# A minibinder against a periplasmic divalent cation tolerance protein

The starting design was a 91-residue minibinder that laid three helices and an N-terminal loop against its target, a periplasmic divalent cation tolerance protein from Gammaproteobacteria. Every structure and every change in binding described here came from computation, not experiment.

Target: MKPLMVLCSAPTSELAQEIASGLIKERLAACVQILPQMQSFYHWQGKVESASEYLLLIKTNTSQYSTVESYIQITHEYQVPEIIAIDISHGLPQYLTWLNGEVSV

Starting design: GPAAREAAGGPRTPRERVLAKSPAQIADILVELARRAAESGTQADFNSAVKIMAFVFRFYEPSEIIRATLERIRSPEVRRVFEAVVREVLQ

Predicted starting complex, target first:
Amino acid sequence: MKPLMVLCSAPTSELAQEIASGLIKERLAACVQILPQMQSFYHWQGKVESASEYLLLIKTNTSQYSTVESYIQITHEYQVPEIIAIDISHGLPQYLTWLNGEVSV
Amino acid sequence: GPAAREAAGGPRTPRERVLAKSPAQIADILVELARRAAESGTQADFNSAVKIMAFVFRFYEPSEIIRATLERIRSPEVRRVFEAVVREVLQ
């Protein structure tokens, strides 16, 4: 099973914390970090807009990805939340062993 | 982010926000999980559907969710997989 980092943004700290706590409780992620508030910029209805958001760094693996995705879809307040995954190409072996052990099926 | 859309039911208390999705929105998620499991045939995709349905049943009435999901399934293979997931969760 390959380690993954899943990125998700939430509009509020409360929602970010709820998602993070749930992912850990359900053993869907080994670790979830919530970064300090950030600014997102994008086009919306023909104009450049910005929003304050919180980024979640979710450490999991390929076997759990579909479950992580669906869990976030259910608990997130947006209809189409930002959810993308990045392969973890390298890591300290003891850390990666711990990661996979925490999210075992 | 720019993928943000109208929030289902709008913001409320934290607990109500977790439950903001309608049965129809939940059904769409469950159809996709059943479809992935039917397409791949893997235990991992089946287990994902089981875990999510079990989680959903803690917050939504199972009969309502099951009915809403069955209404959306057009493929006999996807229906068979979905029904197998239901049996696994309810036993």

The binder's second and third helices rested along the target helix spanning S63 to T75. Its first helix reached target E14, E18 and E77, while its loop ran past target Y42, E53 and Y78. Each round mutated the incumbent, the best design so far.

## Round 1: R5N and F55M

Binder R5, in the loop, only grazed target Y78, while F55, in helix 3, lay against target Y71, I74 and T75. With both mutated, predicted binding was far weaker. No reliable pose emerged. Trading a flat ring for a flexible methionine may have loosened that hydrophobic patch, but the two effects could not be separated.

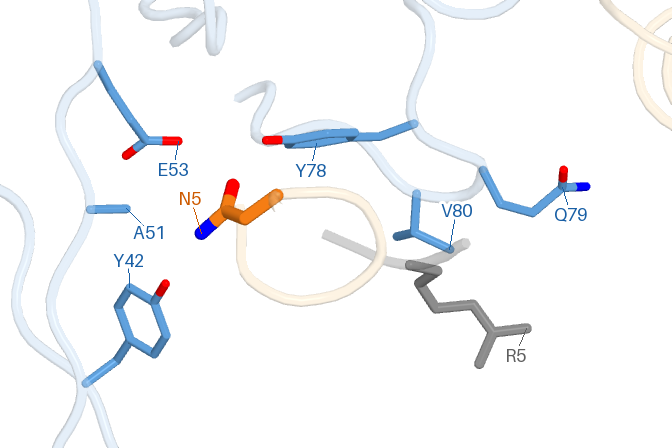
R5N overlaid on the earlier pose, with the old side chain gray, the new one orange and target residues, including Y42 and Y78, blue. Each close-up shows one of several predicted models, with close polar atoms joined by dashes; the text counts only contacts that most of the models share.

## Round 2: R5I and E6V

Here two charged loop residues became hydrophobic. Binder R5 had brushed target Y78, and E6 had brushed target Q79. The pair was computed to be unfavorable. I5 settled on target V80, V6 on target Y78, and binder A4 reached target W44, so the contacts offered no obvious explanation.

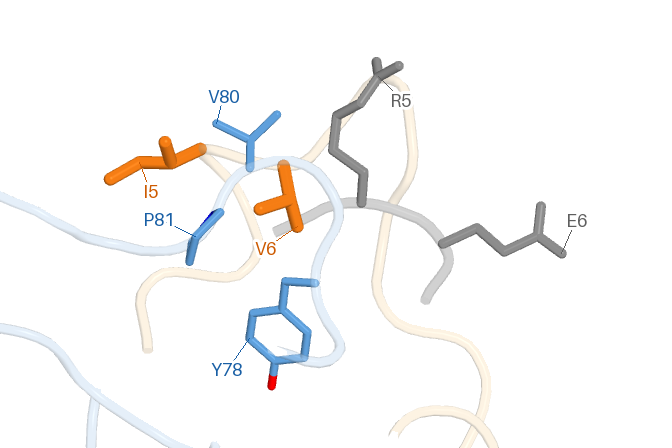
R5I and E6V near target Y78, V80 and P81, with the old binder overlaid on the new pose.

## Round 3: S48L

Binder S48, in helix 3, hydrogen-bonded to both the side chain and backbone of target T67. Leucine was predicted to destabilize the complex severely. The variant had no dependable pose; probably a bulky side chain without a hydroxyl did not fit this close, polar spot.

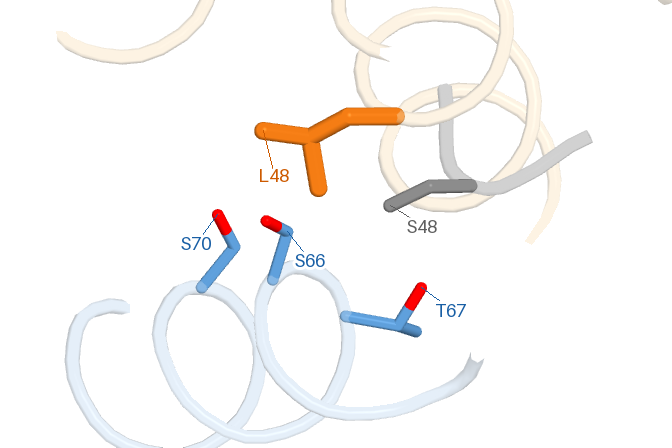
S48L beside target S66, T67 and S70.

## Round 4: P2S and Q25E

Binder P2 rested on target Y42, and Q25, in helix 2, hydrogen-bonded to target Q79. This variant underperformed in silico. E25 kept the bond, but S2 found no lasting partner. Losing proline's contact with the aromatic ring could have been responsible, as could adding negative charge near target E77.

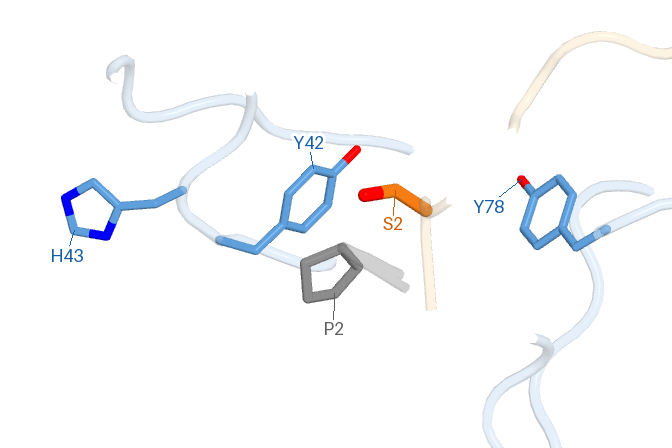
P2S near target Y42, H43 and Y78.

## Round 5: N47D and F55M

In the binder's third helix, N47 had no regular partner, whereas F55 covered target Y71, I74 and T75. Together the mutations were expected to reduce affinity sharply. Again the pose was uncertain. F55M had now featured in two large setbacks, making it the natural suspect, although it was never tested alone.

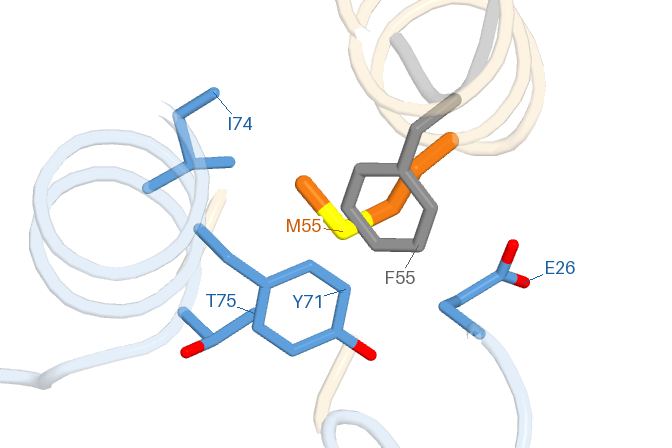
F55M among target E26, Y71, I74 and T75.

## Round 6: S48T

Threonine added one methyl group to binder S48, the hydrogen-bonding partner of target T67. Predicted binding was much weaker. T48 touched target S66 and T67 and kept one bond to T67, but lost the bond to its backbone; binder R17 gained contact with target T75. Taken with leucine, this suggested little room beyond a serine.

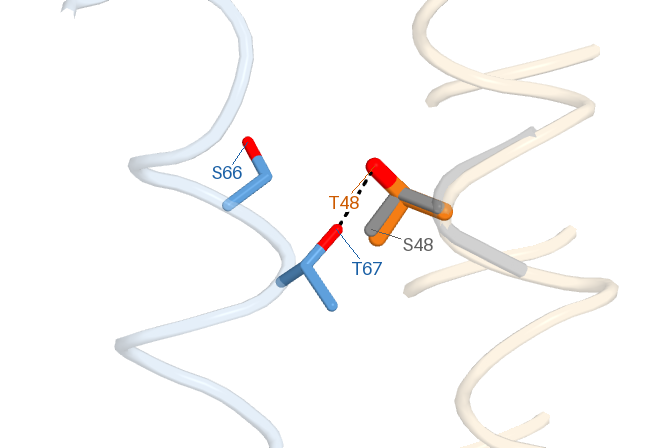
S48T next to target S66 and T67.

## Round 7: A7K and V56F

Both mutations enlarged peripheral binder residues: A7, in the loop, had no consistent contact, and V56, in helix 3, just reached target I74. The combination was computed to be highly unfavorable. It could not be placed with confidence. Phenylalanine may have crowded the binder's helices, though no contacts were available to show it.

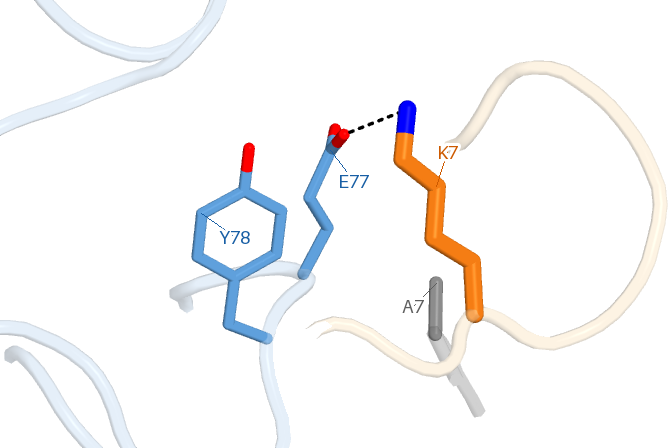
A7K near target E77 and Y78.

## Round 8: R36K and S48A

Binder R36, in helix 2, formed a salt bridge with target E69, and S48 bonded to target T67. Shortening both was expected to reduce affinity. K36 preserved the bridge, while A48 touched T67 without hydrogen bonds. Binder K51 lost its bond to target Q64, and binder A20 met target E77. The missing hydroxyl was a plausible cause, though lysine may have contributed.

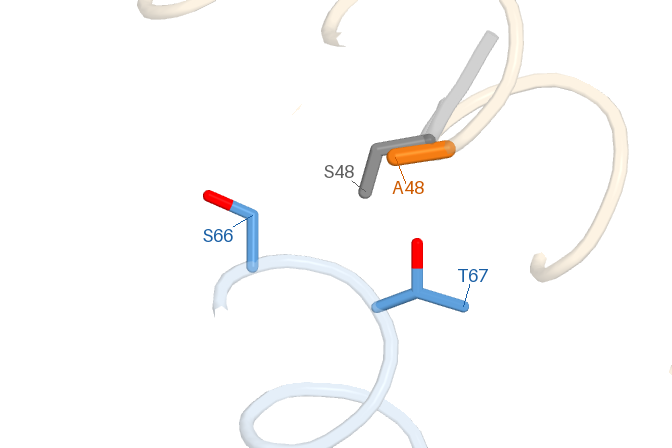
S48A beside target S66 and T67.

## Round 9: F55Y

This mutation put a hydroxyl on binder F55, the ring over target Y71, I74 and T75. Predicted binding was essentially unchanged, and the incumbent stayed. Y55 held Y71 and I74 but not T75, while binder A44 and S48 picked up target S63 and S66. Either aromatic ring apparently served.

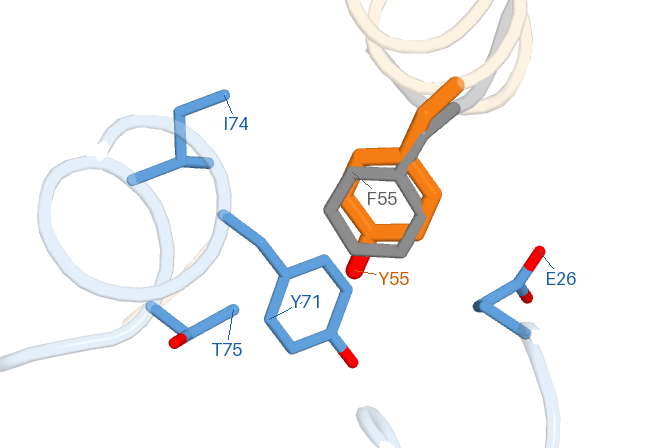
F55Y with target E26, Y71, I74 and T75.

## Round 10: R17L and I29Y

Binder R17, in helix 1, hydrogen-bonded to target T12 and paired with target E14 and E77. Binder I29, in helix 2, sat on target Q73 and I74. The double mutant underperformed badly in silico. No trustworthy pose remained. Leucine could not replace arginine's salt bridges, and tyrosine may have been too large; either might have sufficed.

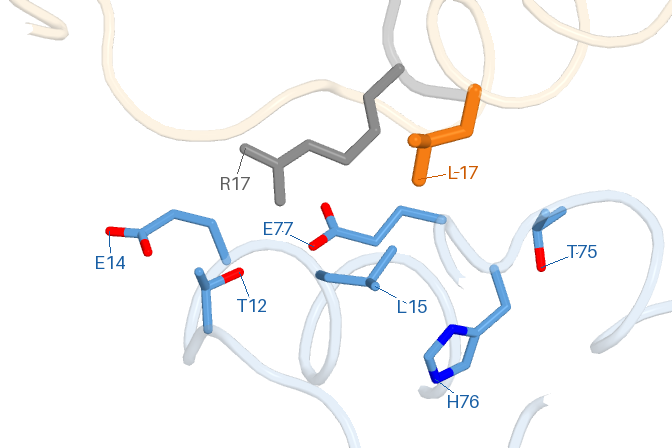
R17L near target T12, E14 and E77.

## Round 11: E6P and Q25R

Binder E6 skimmed target Q79, to which binder Q25 made a hydrogen bond. These mutations were predicted to stabilize the complex, and both entered the incumbent. P6 nestled against target E77 and Y78, and R25 bonded to the backbone of Q79. Binder A44 and S48 also gained target S63 and S66. Proline may have stiffened the loop, and both mutations made the binder more positive near acidic E77, but neither could be credited alone.

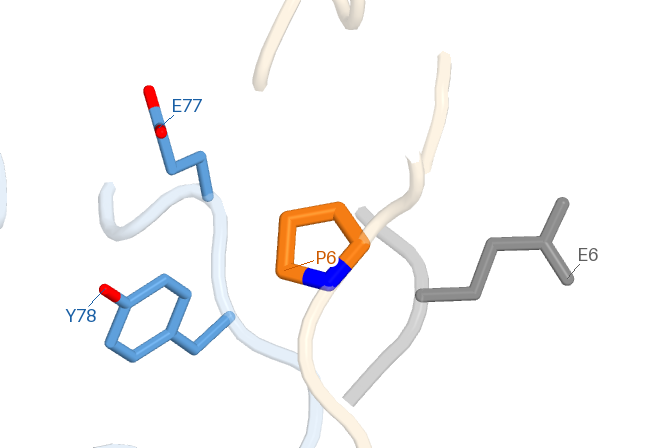
E6P against target E77 and Y78.

## Round 12: P14L

In the new incumbent, binder P14, in helix 1, leaned on target E18. Leucine outperformed it in silico and was carried forward. L14 reached target T75, binder R17 bonded to that residue's backbone and lay against target E77, and binder K21 gained the backbone of target Y78. In exchange, K21 released the backbone of target I74, and binder R5 left target Y42 and Y78. The longer side chain seemed to reseat helix 1.

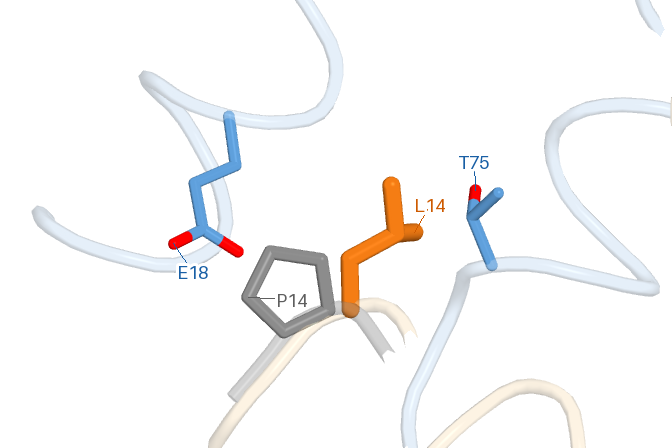
P14L near target E18 and T75.

## Round 13: K21L

Binder K21, in helix 1, hydrogen-bonded to the backbones of target Q73, H76 and Y78 and lay across target I74. With leucine, predicted binding was weaker. Only the I74 contact survived, and binder R17 no longer rested on target E77. Lysine's amino group probably suited the exposed carbonyls where the target helix ended, which leucine could not bond to.

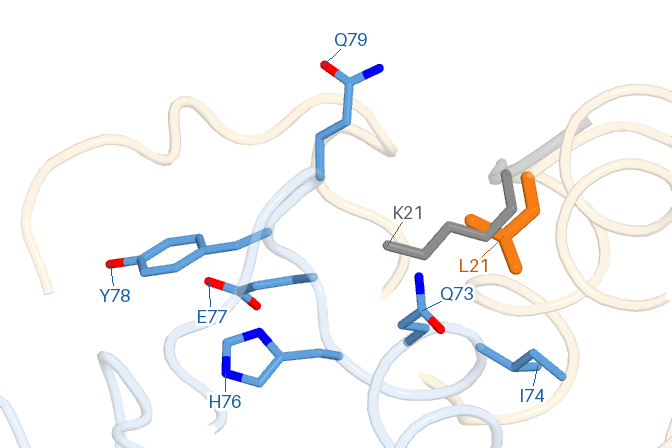
K21L among target Q73, I74, H76 and Y78.

## Round 14: R5I

Binder R5, by now only glancing off target Q79, became isoleucine, this time alone. The mutation was computed to be roughly neutral and was not kept. I5 settled against Q79, but contact at this loop position appeared to matter little.

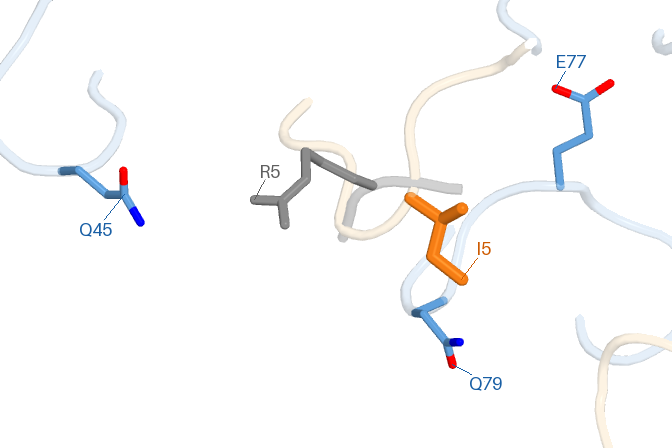
R5I near target Q45, E77 and Q79.

## Round 15: R12H and L14A

Binder R12, in the loop, lightly touched target E18 and E77, and L14 sat on target T75. Replacing both was expected to reduce affinity greatly. H12 grazed only E18, and A14 bonded to E18 through its own backbone. Binder R17 and K21 lost the contacts gained in round 12, although R17 now rested on T75. That fitted a role for leucine in seating helix 1, but arginine's lost charge could also have mattered.

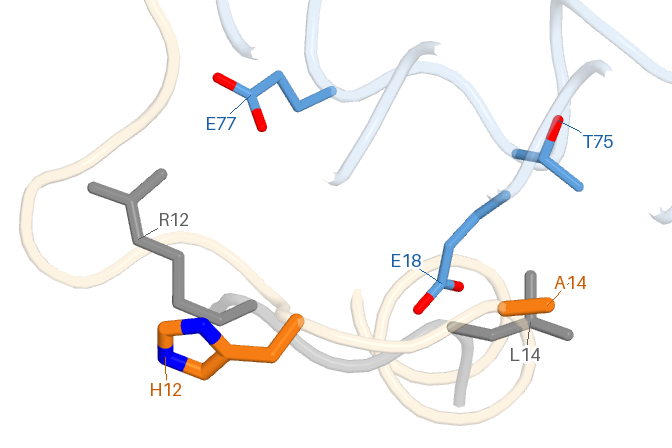
L14A and R12H around target E18, T75 and E77.

## Round 16: I52F

Binder I52, in helix 3, fitted among target T67, S70 and Y71. Phenylalanine was predicted to destabilize the complex. F52 touched target S70 and I74 instead, and binder F55 reached target E26. Meanwhile binder L14 lost target T75, and R17 lost its T75 bond and E77 packing. The larger ring probably shifted the binder enough to disturb helix 1.

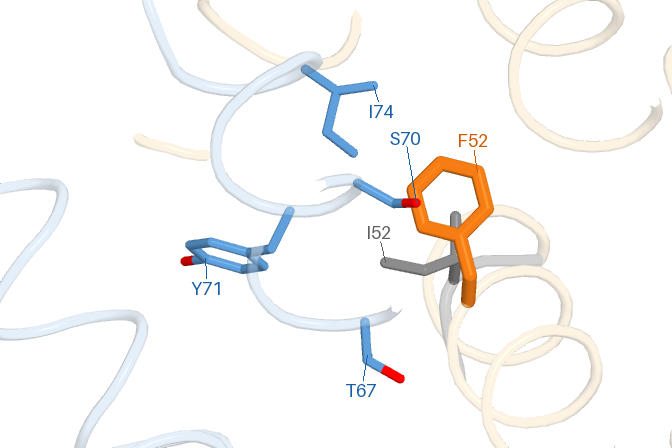
I52F among target T67, S70, Y71 and I74.

## Round 17: L33R and R36Y

In the binder's second helix, L33 rested on target S66, while R36 bonded to S66 and paired with target E69. The two mutations were computed to be strongly unfavorable. R33 retained S66 and bonded to target S70, but Y36 scarcely reached S66 and formed no salt bridge. Binder A44, S48 and K51 also lost contacts with target S63, T67 and Q64, respectively. The relocated arginine apparently could not compensate.

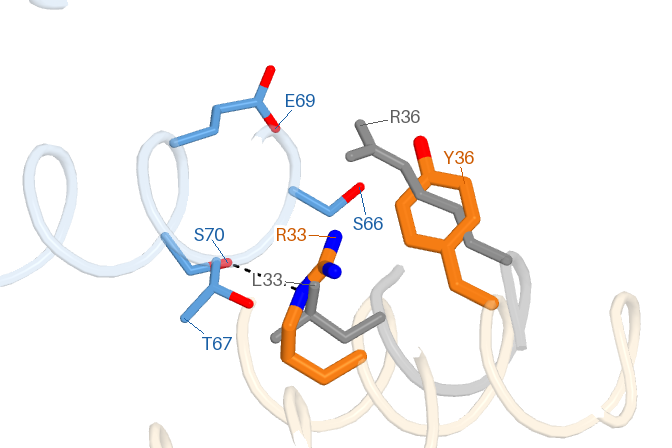
L33R and R36Y facing target S66, E69 and S70.

## Round 18: D45E and F59Y

Both positions lay in the binder's third helix, where D45 just brushed target S66 and F59 had no stable contact. The pair was expected to enhance affinity and joined the incumbent. E45 hydrogen-bonded to S66, presumably helped by its extra methylene. Y59 still had no regular partner, although an indirect contribution could not be excluded.

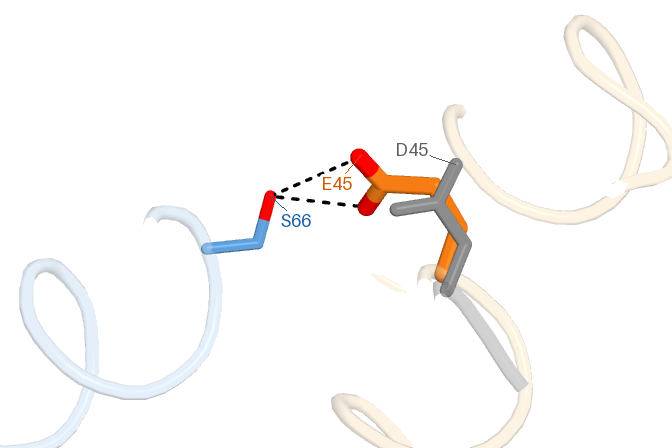
D45E beside target S66.

## Round 19: R36T and V56L

Binder R36 engaged target S66 and E69, while V56 lay at the fringe of target I74. This variant underperformed the incumbent in silico. T36 lost both partners. L56 reached I74, but binder I26 lost that residue, binder I29 lost target S70, and binder K21 released the backbone of target Q73. The missing salt bridge and crowding around I74 were both plausible causes.

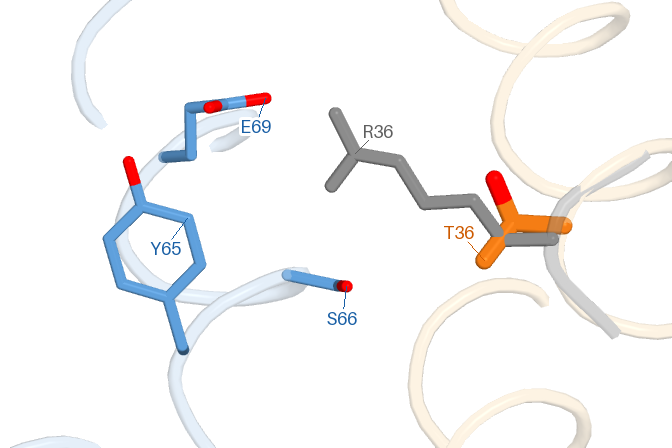
R36T near target Y65, S66 and E69.

## The resulting design

The best design came from round 18 and carried E6P, P14L, Q25R, D45E and F59Y. Its predicted binding was far stronger than the starting design's, with a confidently modelled interface.

Final design: GPAARPAAGGPRTLRERVLAKSPARIADILVELARRAAESGTQAEFNSAVKIMAFVFRYYEPSEIIRATLERIRSPEVRRVFEAVVREVLQ

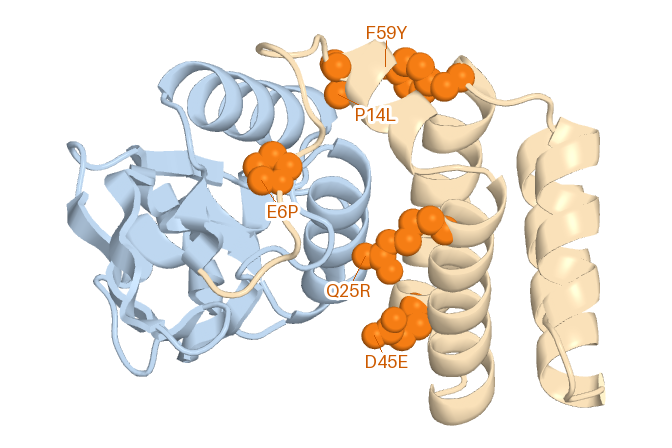
The final complex, with the target pale blue, the binder pale orange and side chains differing from the start as orange spheres.

## What the target wanted

The predictions favored a snug hydrophobic center over target Y71, I74 and T75, with isoleucine at binder position 52, an aromatic ring at 55 and leucine at 14. Binder V18, I26 and I29 completed the cover along that helix. Beside target T67, they preferred serine at binder position 48, where a larger side chain was costly even with a hydroxyl.

Around that center, they favored long, charged binder side chains: K21 for the target's exposed backbone at Q73, H76 and Y78, R17 near target E18 and E77, and a positive residue at 36 for target E69. Binder P6 with R25, and E45 with Y59, were favored as pairs. Evidence for R17 and R36 likewise came only from double mutants.

The computed results argued against stripping those positive charges, removing the ring at binder position 55, or adding bulk at 48 and 52. Extra hydrophobic contact alone was no guide, since hydrophobic mutations at binder positions 5, 6 and 56 gained partners without any predicted gain in affinity.